Target sequence, from a putative Hexamitinae protein: MSSQDVMFKVLVVGNAGVGKTCILKRLIYKSFSEAYKSTIGVDFGFYKAQIDEVTSARMMLYDIAGQERYNVLMRSYYKDAFCAFVVGDLQSPILRDDLRSWKSSIDSKVTFPGTTETIPCYMLCNKCDLPHEYKDEELEQICQQLGFQKWFKTSALTGEHLEQATVDLAKLVVKMIGEKGVGKQKDEDVINLVDEDDRQNNGQNGNKKQGCC

Starting binder sequence, a 72-residue minibinder: GERGWTPEQKRRFRRALRRLKREAREILEAKGVSPEALEMHMEYEAYMALRNPERGREAYRALKALVEELAQ

Predicted starting complex, target first:
């Protein structure tokens, strides 16, 4: 079995103030960019999850703003996402309502690529380093009732459970890709924008397709 | 109807995306902002566009709108 290296989009959503950006900074060493959200409604991060000895996943994390100004762009950011983190705040007395709102929004906008099914979503119940009144049993109930696949208590301050949640989600998505047959044909016909920039020669026509025929 | 890419469609699509990528890079560099993360997003959209030409048109329209927003 040869090595595998899959790449997929991960949505990261949640209300302002839940700690979404801080989670991403804690999780992603030096690859998280904060330069774009105020202009185009999203910031980007990249995380490489090593799933086993032969399989890794490059997760493109989309930290999405909730501004209506970017509605056209927002639809494109959701397109072809394979999974999502929905971030909630354990300090919120209305955590369930906030999670429901975001889960419903995702379900209405995106399906798992190549299917008509919803994407897998994990709820990240953030700020677990602070006192809160939510019991694990209650979080499990919310998770099941709203259709999330898993929940984790997380903290951007301590880093608690962030890598575990991310690797766990990557494992689920890689399994689903394999089961649904998504993505294998795409690797044979890749359009590589970087390689085209590197080949700027005098007189280049650009008709050289170095990939599959 | 045709469902897959022809070689000419892929060449046209690639040229159009390279132009958008270069334009985005120029705008971002003029603002002192690193373009690398946005360029990876554009490459992901190009990768997903391989499914069919309709997905390619969707990707192009979205990336064009994105570059227009950057220019503002």
């Amino acid at each position: 079995m040869s090595s595998q290296d899959v790449m997929f989009k991960v949505l990261v959503v949640g209300n302002a103030g839940v700690g979404k950006t801080c989670i991403l900074k804690r999780l992603i060493y030096k690859s998280f960019s904060e330069a774009y959200k105020s202009t185009i409604g999203v910031d980007f991060g990249f995380y490489k999850a090593q799933i086993d000895e032969v399989t890794s996943a490059r997760m493109m994390l989309y930290d999405i703003a909730g501004q209506e100004r970017y509605n056209v762009l927002m639809r494109s950011y959701y397109k072809d996402a394979f999974c999502a983190f929905v971030v909630g705040d354990l300090q919120s007395p209305i955590l369930r309502d906030d999670l429901r709102s975001w889960k419903s929004s995702i379900d209405s906008k995106v399906t798992f690529p190549g299917t008509t099914e919803t994407i897998p979503c994990y709820m990240l119940c953030n700020k677990c380093d602070l006192p809160h009144e939510y019991k694990d049993e209650e979080l499990e109930q919310i998770c099941q009732q709203l259709g999330f696949q898993k929940w984790f208590k997380t903290s951007a301050l301590t880093g608690e459970h962030l890598e575990q949640a991310t690797v766990d989600l990557a494992k689920l998505v890689v399994k689903m890709i394999g089961e649904k047959g998504v993505g294998k044909q795409k690797d044979e016909d890749v359009i590589n924008l970087v390689d085209e920039d590197d080949r700027q020669n005098n007189g280049q026509n650009g008709n050289k397709k170095q990939g599959c025929c | 109807g045709e469902r897959g890419w022809t070689p000419e469609q892929k060449r046209r699509f690639r040229r159009a995306l390279r132009r958008l990528k270069r334009e985005a890079r120029e705008i971002l560099e003029a603002k002192g902002v690193s373009p690398e993360a946005l360029e990876m997003h554009m490459e992901y959209e190009a990768y997903m566009a391989l499914r069919n030409p309709e997905r390619g048109r969707e990707a192009y329209r979205a990336l064009k709108a994105l570059v227009e927003e950057l220019a503002q």

The binder has three helices. The second lies across an aromatic patch of the target (Y36, F44, F46, Y62 and Y77), beside the target's charged K9 and D80. The first meets the target's C-terminal stretch around L193, and the third reaches target I40, Y70 and K79. Every structure and binding effect here is computed, not measured.

## Trial 1

Do L to Y at position 17, E to A at 39 and Q to R at 72 improve or worsen predicted binding?

They worsen it greatly. Binder L17 rests against target L193, while E39 and Q72 have no lasting partners. The variant cannot be placed reliably on the target, so no single edit can be blamed. The starting design remains the current lead.

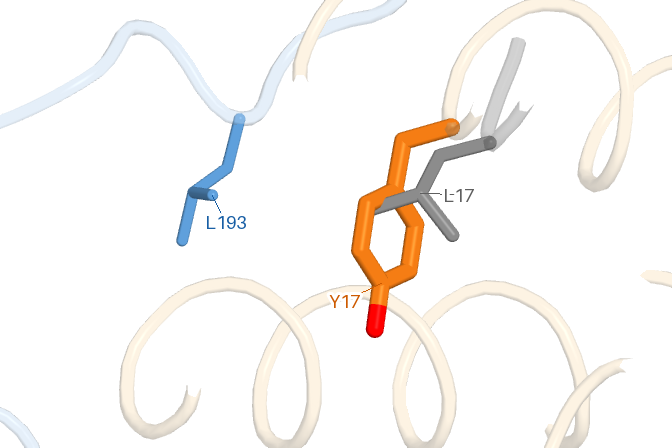
L to Y at position 17 near target L193, with the old side chain gray, the new one orange and target residues blue. Here and below, any dashes link polar atoms that lie close in one sampled model; some don't hold up in repeat predictions, and the text doesn't count them.

## Trial 2

With F to H at position 13, R to E at 14 and Y to P at 47, is binding predicted to be weaker than the current lead's?

Yes, far weaker. Before the edits, binder R14 pairs with target E196, Y47 touches target V190, and F13 has no steady contact. Afterward no dependable pose emerges. Charge reversal and a proline inside helix 2 are both plausible causes.

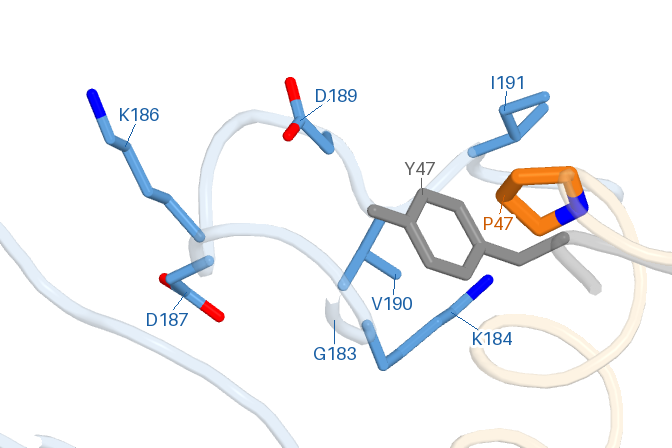
Y to P at position 47, with target residues including D189, V190 and I191.

## Trial 3

How does predicted affinity change with A to G at position 37, E to D at 43 and L to I at 66?

It rises, and this variant becomes the current lead. Binder position 37 trades packing against target Y36, F44 and F46 for light contact with target K37, T39 and F44. Binder D43 settles against target L193, which E43 only grazes, and position 66 moves from target I40 to L73 and S76.

As the binder shifts, its L28 and V33 lose their contacts around target Y36. Its E36 gains a salt bridge to target K37, its M40 leans on that lysine, and its H41 gains a hydrogen bond to target S76. This new seating may explain the gain, though no edit is isolated.

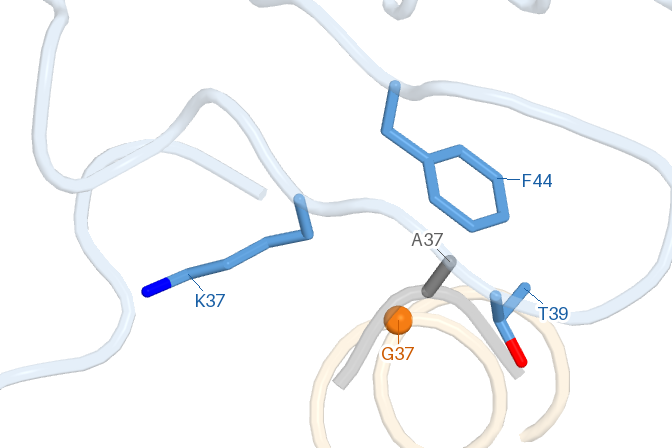
A to G at position 37 near target K37, T39 and F44, with the old binder laid onto the new pose.

## Trial 4

Following R to Y at position 14, E to R at 36 and L to N at 38, how does the binder compare with the current lead?

It is predicted to bind far worse. In the lead, binder R14 now has no steady partner, L38 grazes the target, and E36 pairs with target K37. The variant has no reliable pose, but an arginine at 36 could repel that lysine.

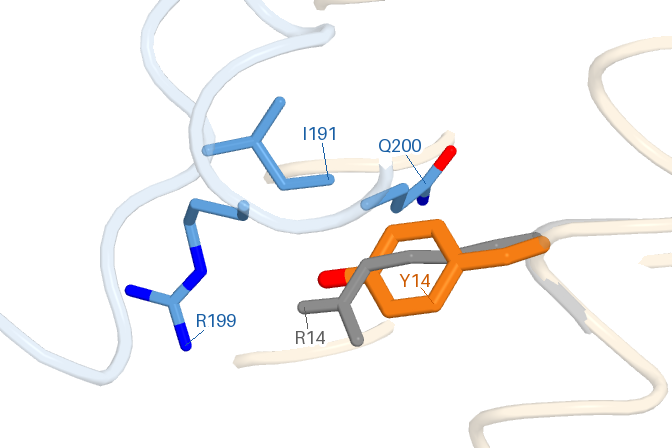
R to Y at position 14, laid onto the earlier pose, near target I191, R199 and Q200.

## Trial 5

Do K to H at position 10, E to P at 39 and A to F at 46 help or harm predicted binding?

They harm it severely. None of the original residues holds a steady target contact. The variant docks differently, with binder H10 hydrogen bonding to the backbone of target I40 and binder F46 against target V42. Proline or added bulk may distort helix 2, costing more than the new contacts supply.

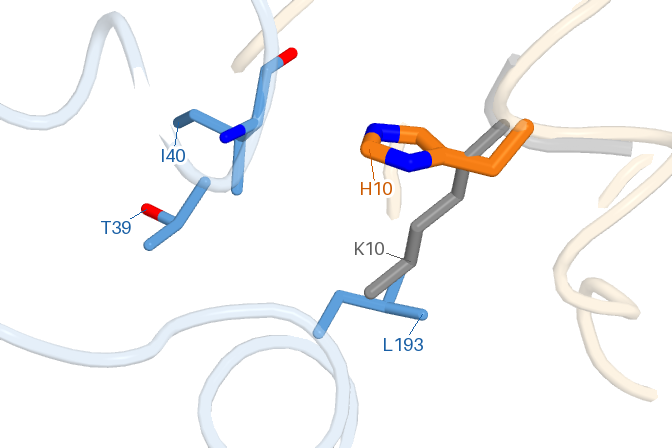
K to H at position 10 near target T39, I40 and L193, with the old binder laid onto the new pose.

## Trial 6

Is the variant with A to G at position 46 expected to bind less well than the current lead?

Yes, much less well. Binder A46 has no lasting target contact, yet the variant finds no convincing pose. Contacts do not explain this. Alanine may support helix 2 or its packing within the binder, which flexible glycine would do poorly.

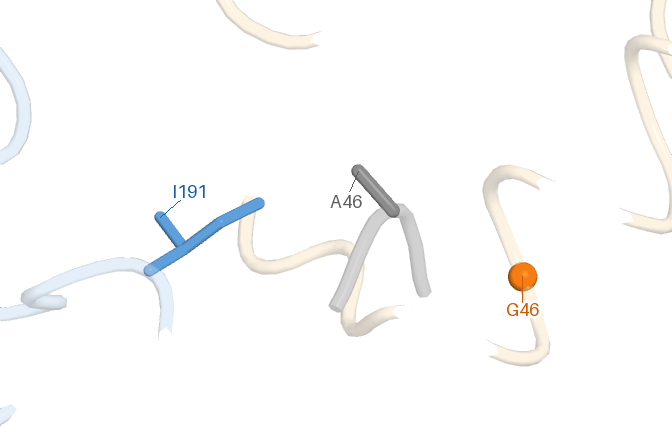
A to G at position 46, laid onto the earlier pose, near target I191.

## Trial 7

What happens to predicted affinity with H to N at position 41?

It falls sharply. Binder H41 nestles among target F44, Y62, S76 and Y77, hydrogen bonding to Y62 and S76. With asparagine, the binder cannot be placed with confidence. Asparagine can form hydrogen bonds too, but probably lacks the reach and ring surface this pocket needs.

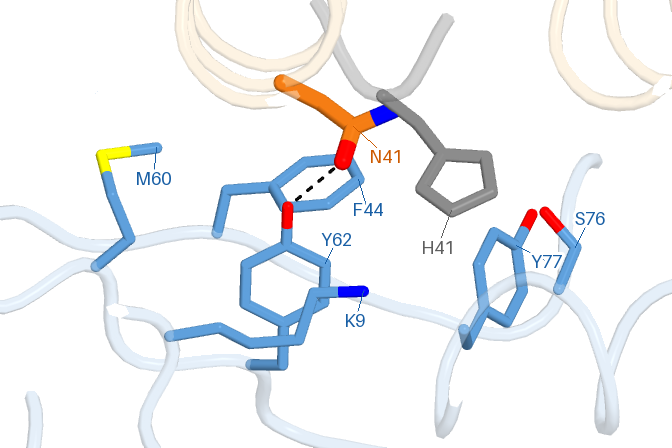
H to N at position 41, with target residues including F44, Y62, S76 and Y77.

## Trial 8

After H to Y at position 41, how does modelled binding compare with the current lead's?

It is far worse. Tyrosine keeps the packing against target F44, Y62 and Y77 but loses the hydrogen bonds. The binder shifts, regaining contacts with target A35 and Y36 while its E36 and M40 release target K37. With the asparagine result, this suggests the pocket needs both a compact ring and well-placed polar atoms.

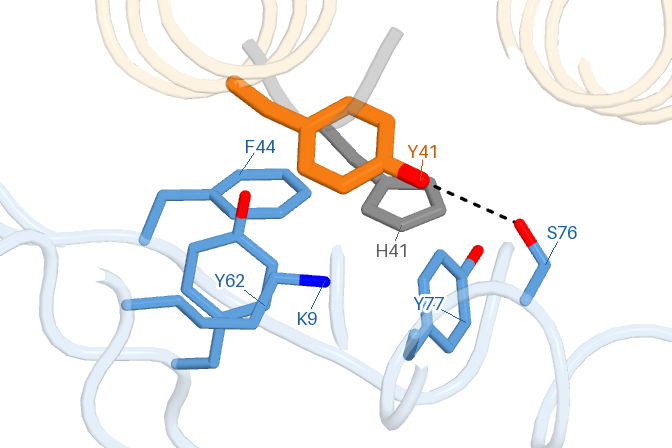
H to Y at position 41 among target K9, F44, Y62, S76 and Y77.

## Trial 9

Does L to I at position 38 improve or worsen predicted binding?

It improves it, and the edit joins the current lead. Binder L38 only brushes target T39, F44 and L73, whereas I38 sits against T39 and L73 in a shifted pose. Branching closer to the backbone seems to fit the same hydrophobic bulk more snugly here.

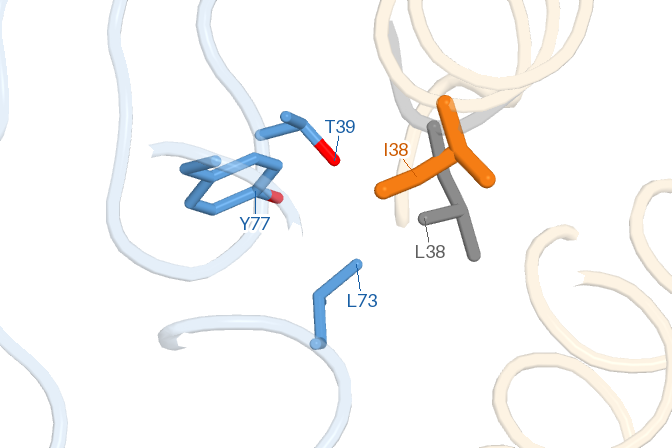
L to I at position 38 near target T39, L73 and Y77.

## Trial 10

Is the variant with R to L at position 14 predicted to bind less well than the current lead?

No, about as well, and the edit is not kept. Binder R14 skims target D189, and after a shift in pose L14 skims target L193 and E196. Neither side chain appears to contribute much.

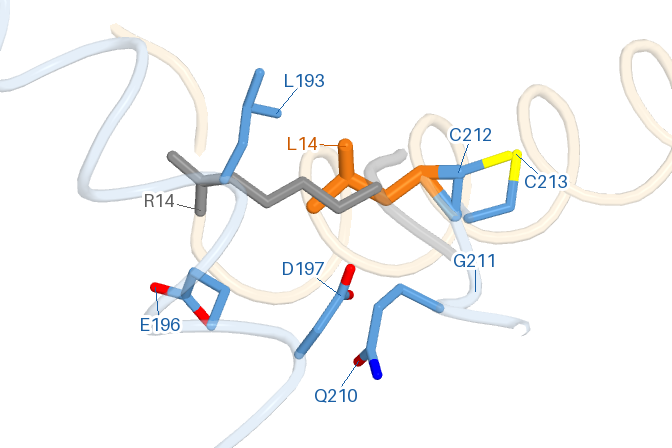
R to L at position 14, with target residues including L193, E196 and D197.

## Trial 11

How does predicted affinity respond to R to Q at position 11, D to L at 43 and Y to F at 60?

It drops steeply. Binder position 43 moves from target L193 to V194, while 11 and 60 remain without steady contacts. In the shifted pose, binder R14 and L50 meet target L193 and I66 meets target V72, but E45 loses its salt bridge to target K9. These mixed changes do not clearly explain so large a drop.

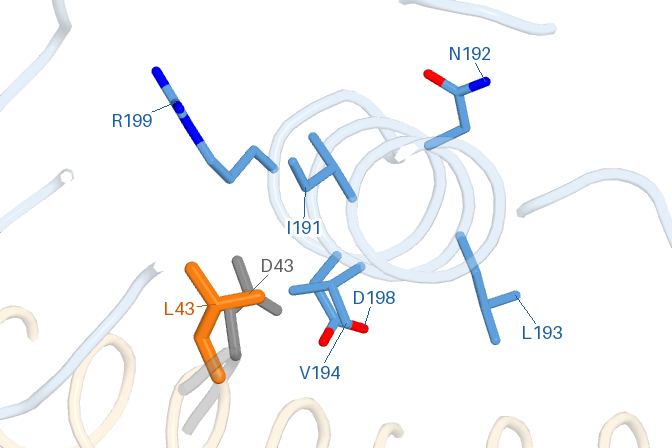
D to L at position 43, with target residues including L193 and V194.

## Trial 12

Following R to G at position 14, R to H at 15 and Y to S at 60, how does the binder compare with the current lead?

It is predicted to bind worse. Binder position 14 grazes target I40 instead of D189, and 15 and 60 still have no steady partners. The pose shifts, breaking the contacts of binder E36, I38 and E45 with target K37, T39 and K9, respectively. The edits may act indirectly, by loosening the helical bundle.

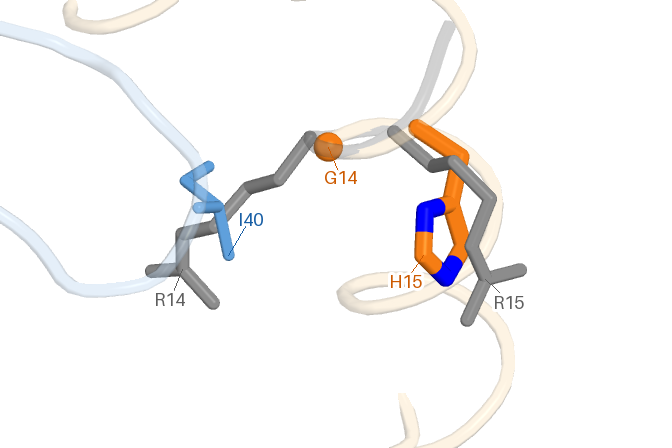
R to G at position 14 and R to H at 15, with target I40 and the old binder laid onto the new pose.

## Trial 13

Do K to Q at position 10, R to E at 18 and G to K at 37 strengthen or weaken predicted binding?

They weaken it greatly. Binder position 10 loses its light touch on target D189, and E18 now brushes target I40. Where binder G37 lies lightly against target K37, T39 and F44, the new lysine reaches target I64 and forms a salt bridge with target D63 in a different pose. It may be too large for the previous seating.

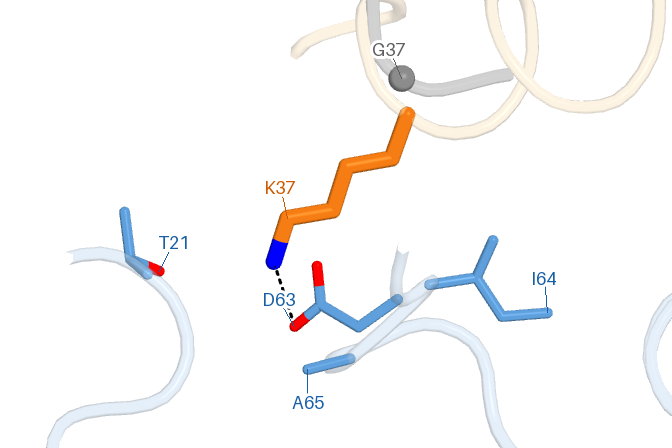
G to K at position 37 near target T21, D63, I64 and A65, with the old binder laid onto the new pose.

## Trial 14

With R to L at position 14, E to R at 26 and E to M at 45, is binding expected to be weaker than the current lead's?

No, it is predicted to be stronger, and all three edits are kept. Binder E45 pairs with target K9 but also lies near negatively charged target D80. M45 gives up both interactions and just grazes target S76, while the shifted pose lets binder E58 pair with target K79.

Binder L14 and R26 make no steady contacts, and the edit at 14 is neutral alone. Relief of repulsion at 45 is therefore a plausible cause, though a role for 26 cannot be excluded.

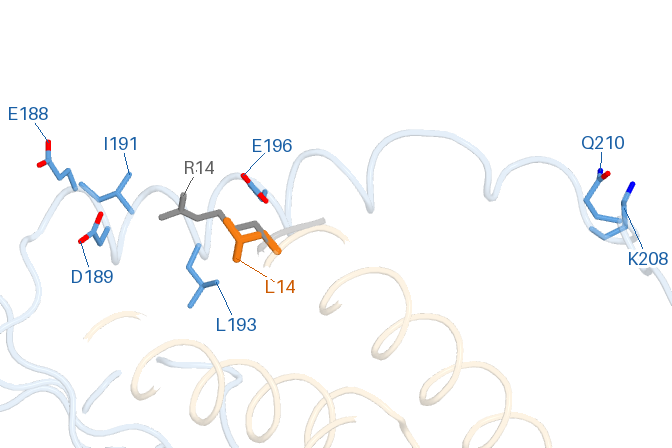
R to L at position 14, with target residues including D189, L193 and E196.

## Trial 15

What change in predicted affinity follows L to Y at position 28, M to E at 40 and M to I at 48?

It falls a long way, and the current lead stands. Binder L28 brushes target I40, M40 covers target K37, F46 and M60, and M48 lies against target D80, F82 and P113. The variant has no trustworthy pose. Burying a charge at 40 or shortening the reach at 48 could each be costly.

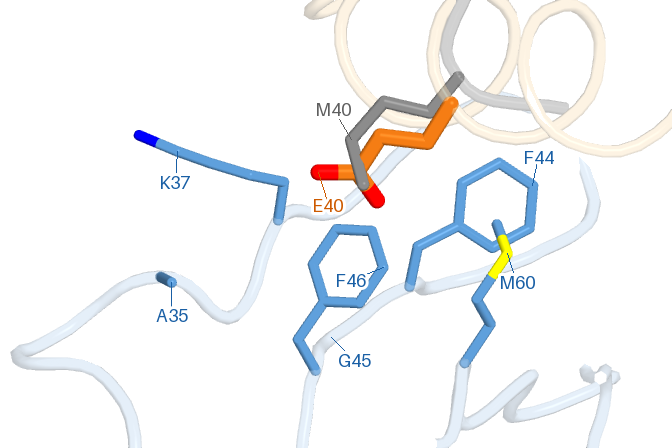
M to E at position 40, with target residues including K37, F46 and M60.

## What the target favors

The best design comes from trial 14, carries the edits of trials 3, 9 and 14, and is predicted to bind far better than the start.

Its sequence: GERGWTPEQKRRFLRALRRLKREARRILEAKGVSPEGIEMHMDYMAYMALRNPERGREAYRALKAIVEELAQ

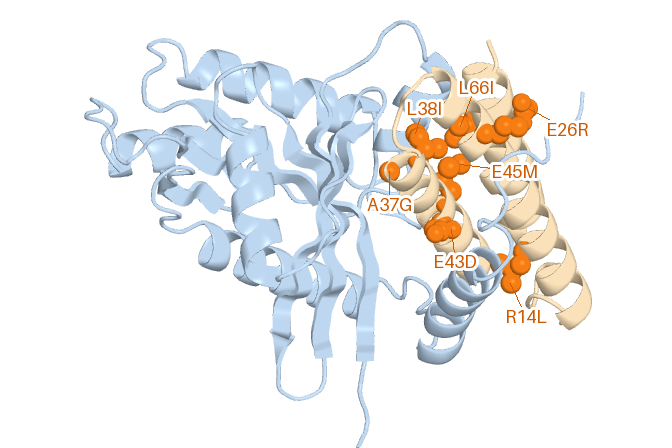
The final complex, with the target pale blue, the binder pale orange and side chains that differ from the start as orange spheres.

The predictions favor an interface carried by binder helix 2. The clearest evidence is for histidine at 41, hydrogen bonded to target Y62 and S76, isoleucine at 38 against target L73, and alanine at 46. The modelled complex also uses methionines at 40 and 48 for packing, and a tyrosine at 44 that bonds to the backbone of target K9 and D80. From helix 3, binder R55 and E58 pair with target D80 and K79, I66 meets target L73, and E69 bonds to the backbone of target N71 through L73.

On the weaker evidence of grouped edits, the predictions favor a tiny residue at 37, acidic ones at 36 and 43, and an uncharged one at 45. They disfavor proline in helix 2, bulk at 37 and charge at 40, and they do not reward new contacts that come with a wholly different pose.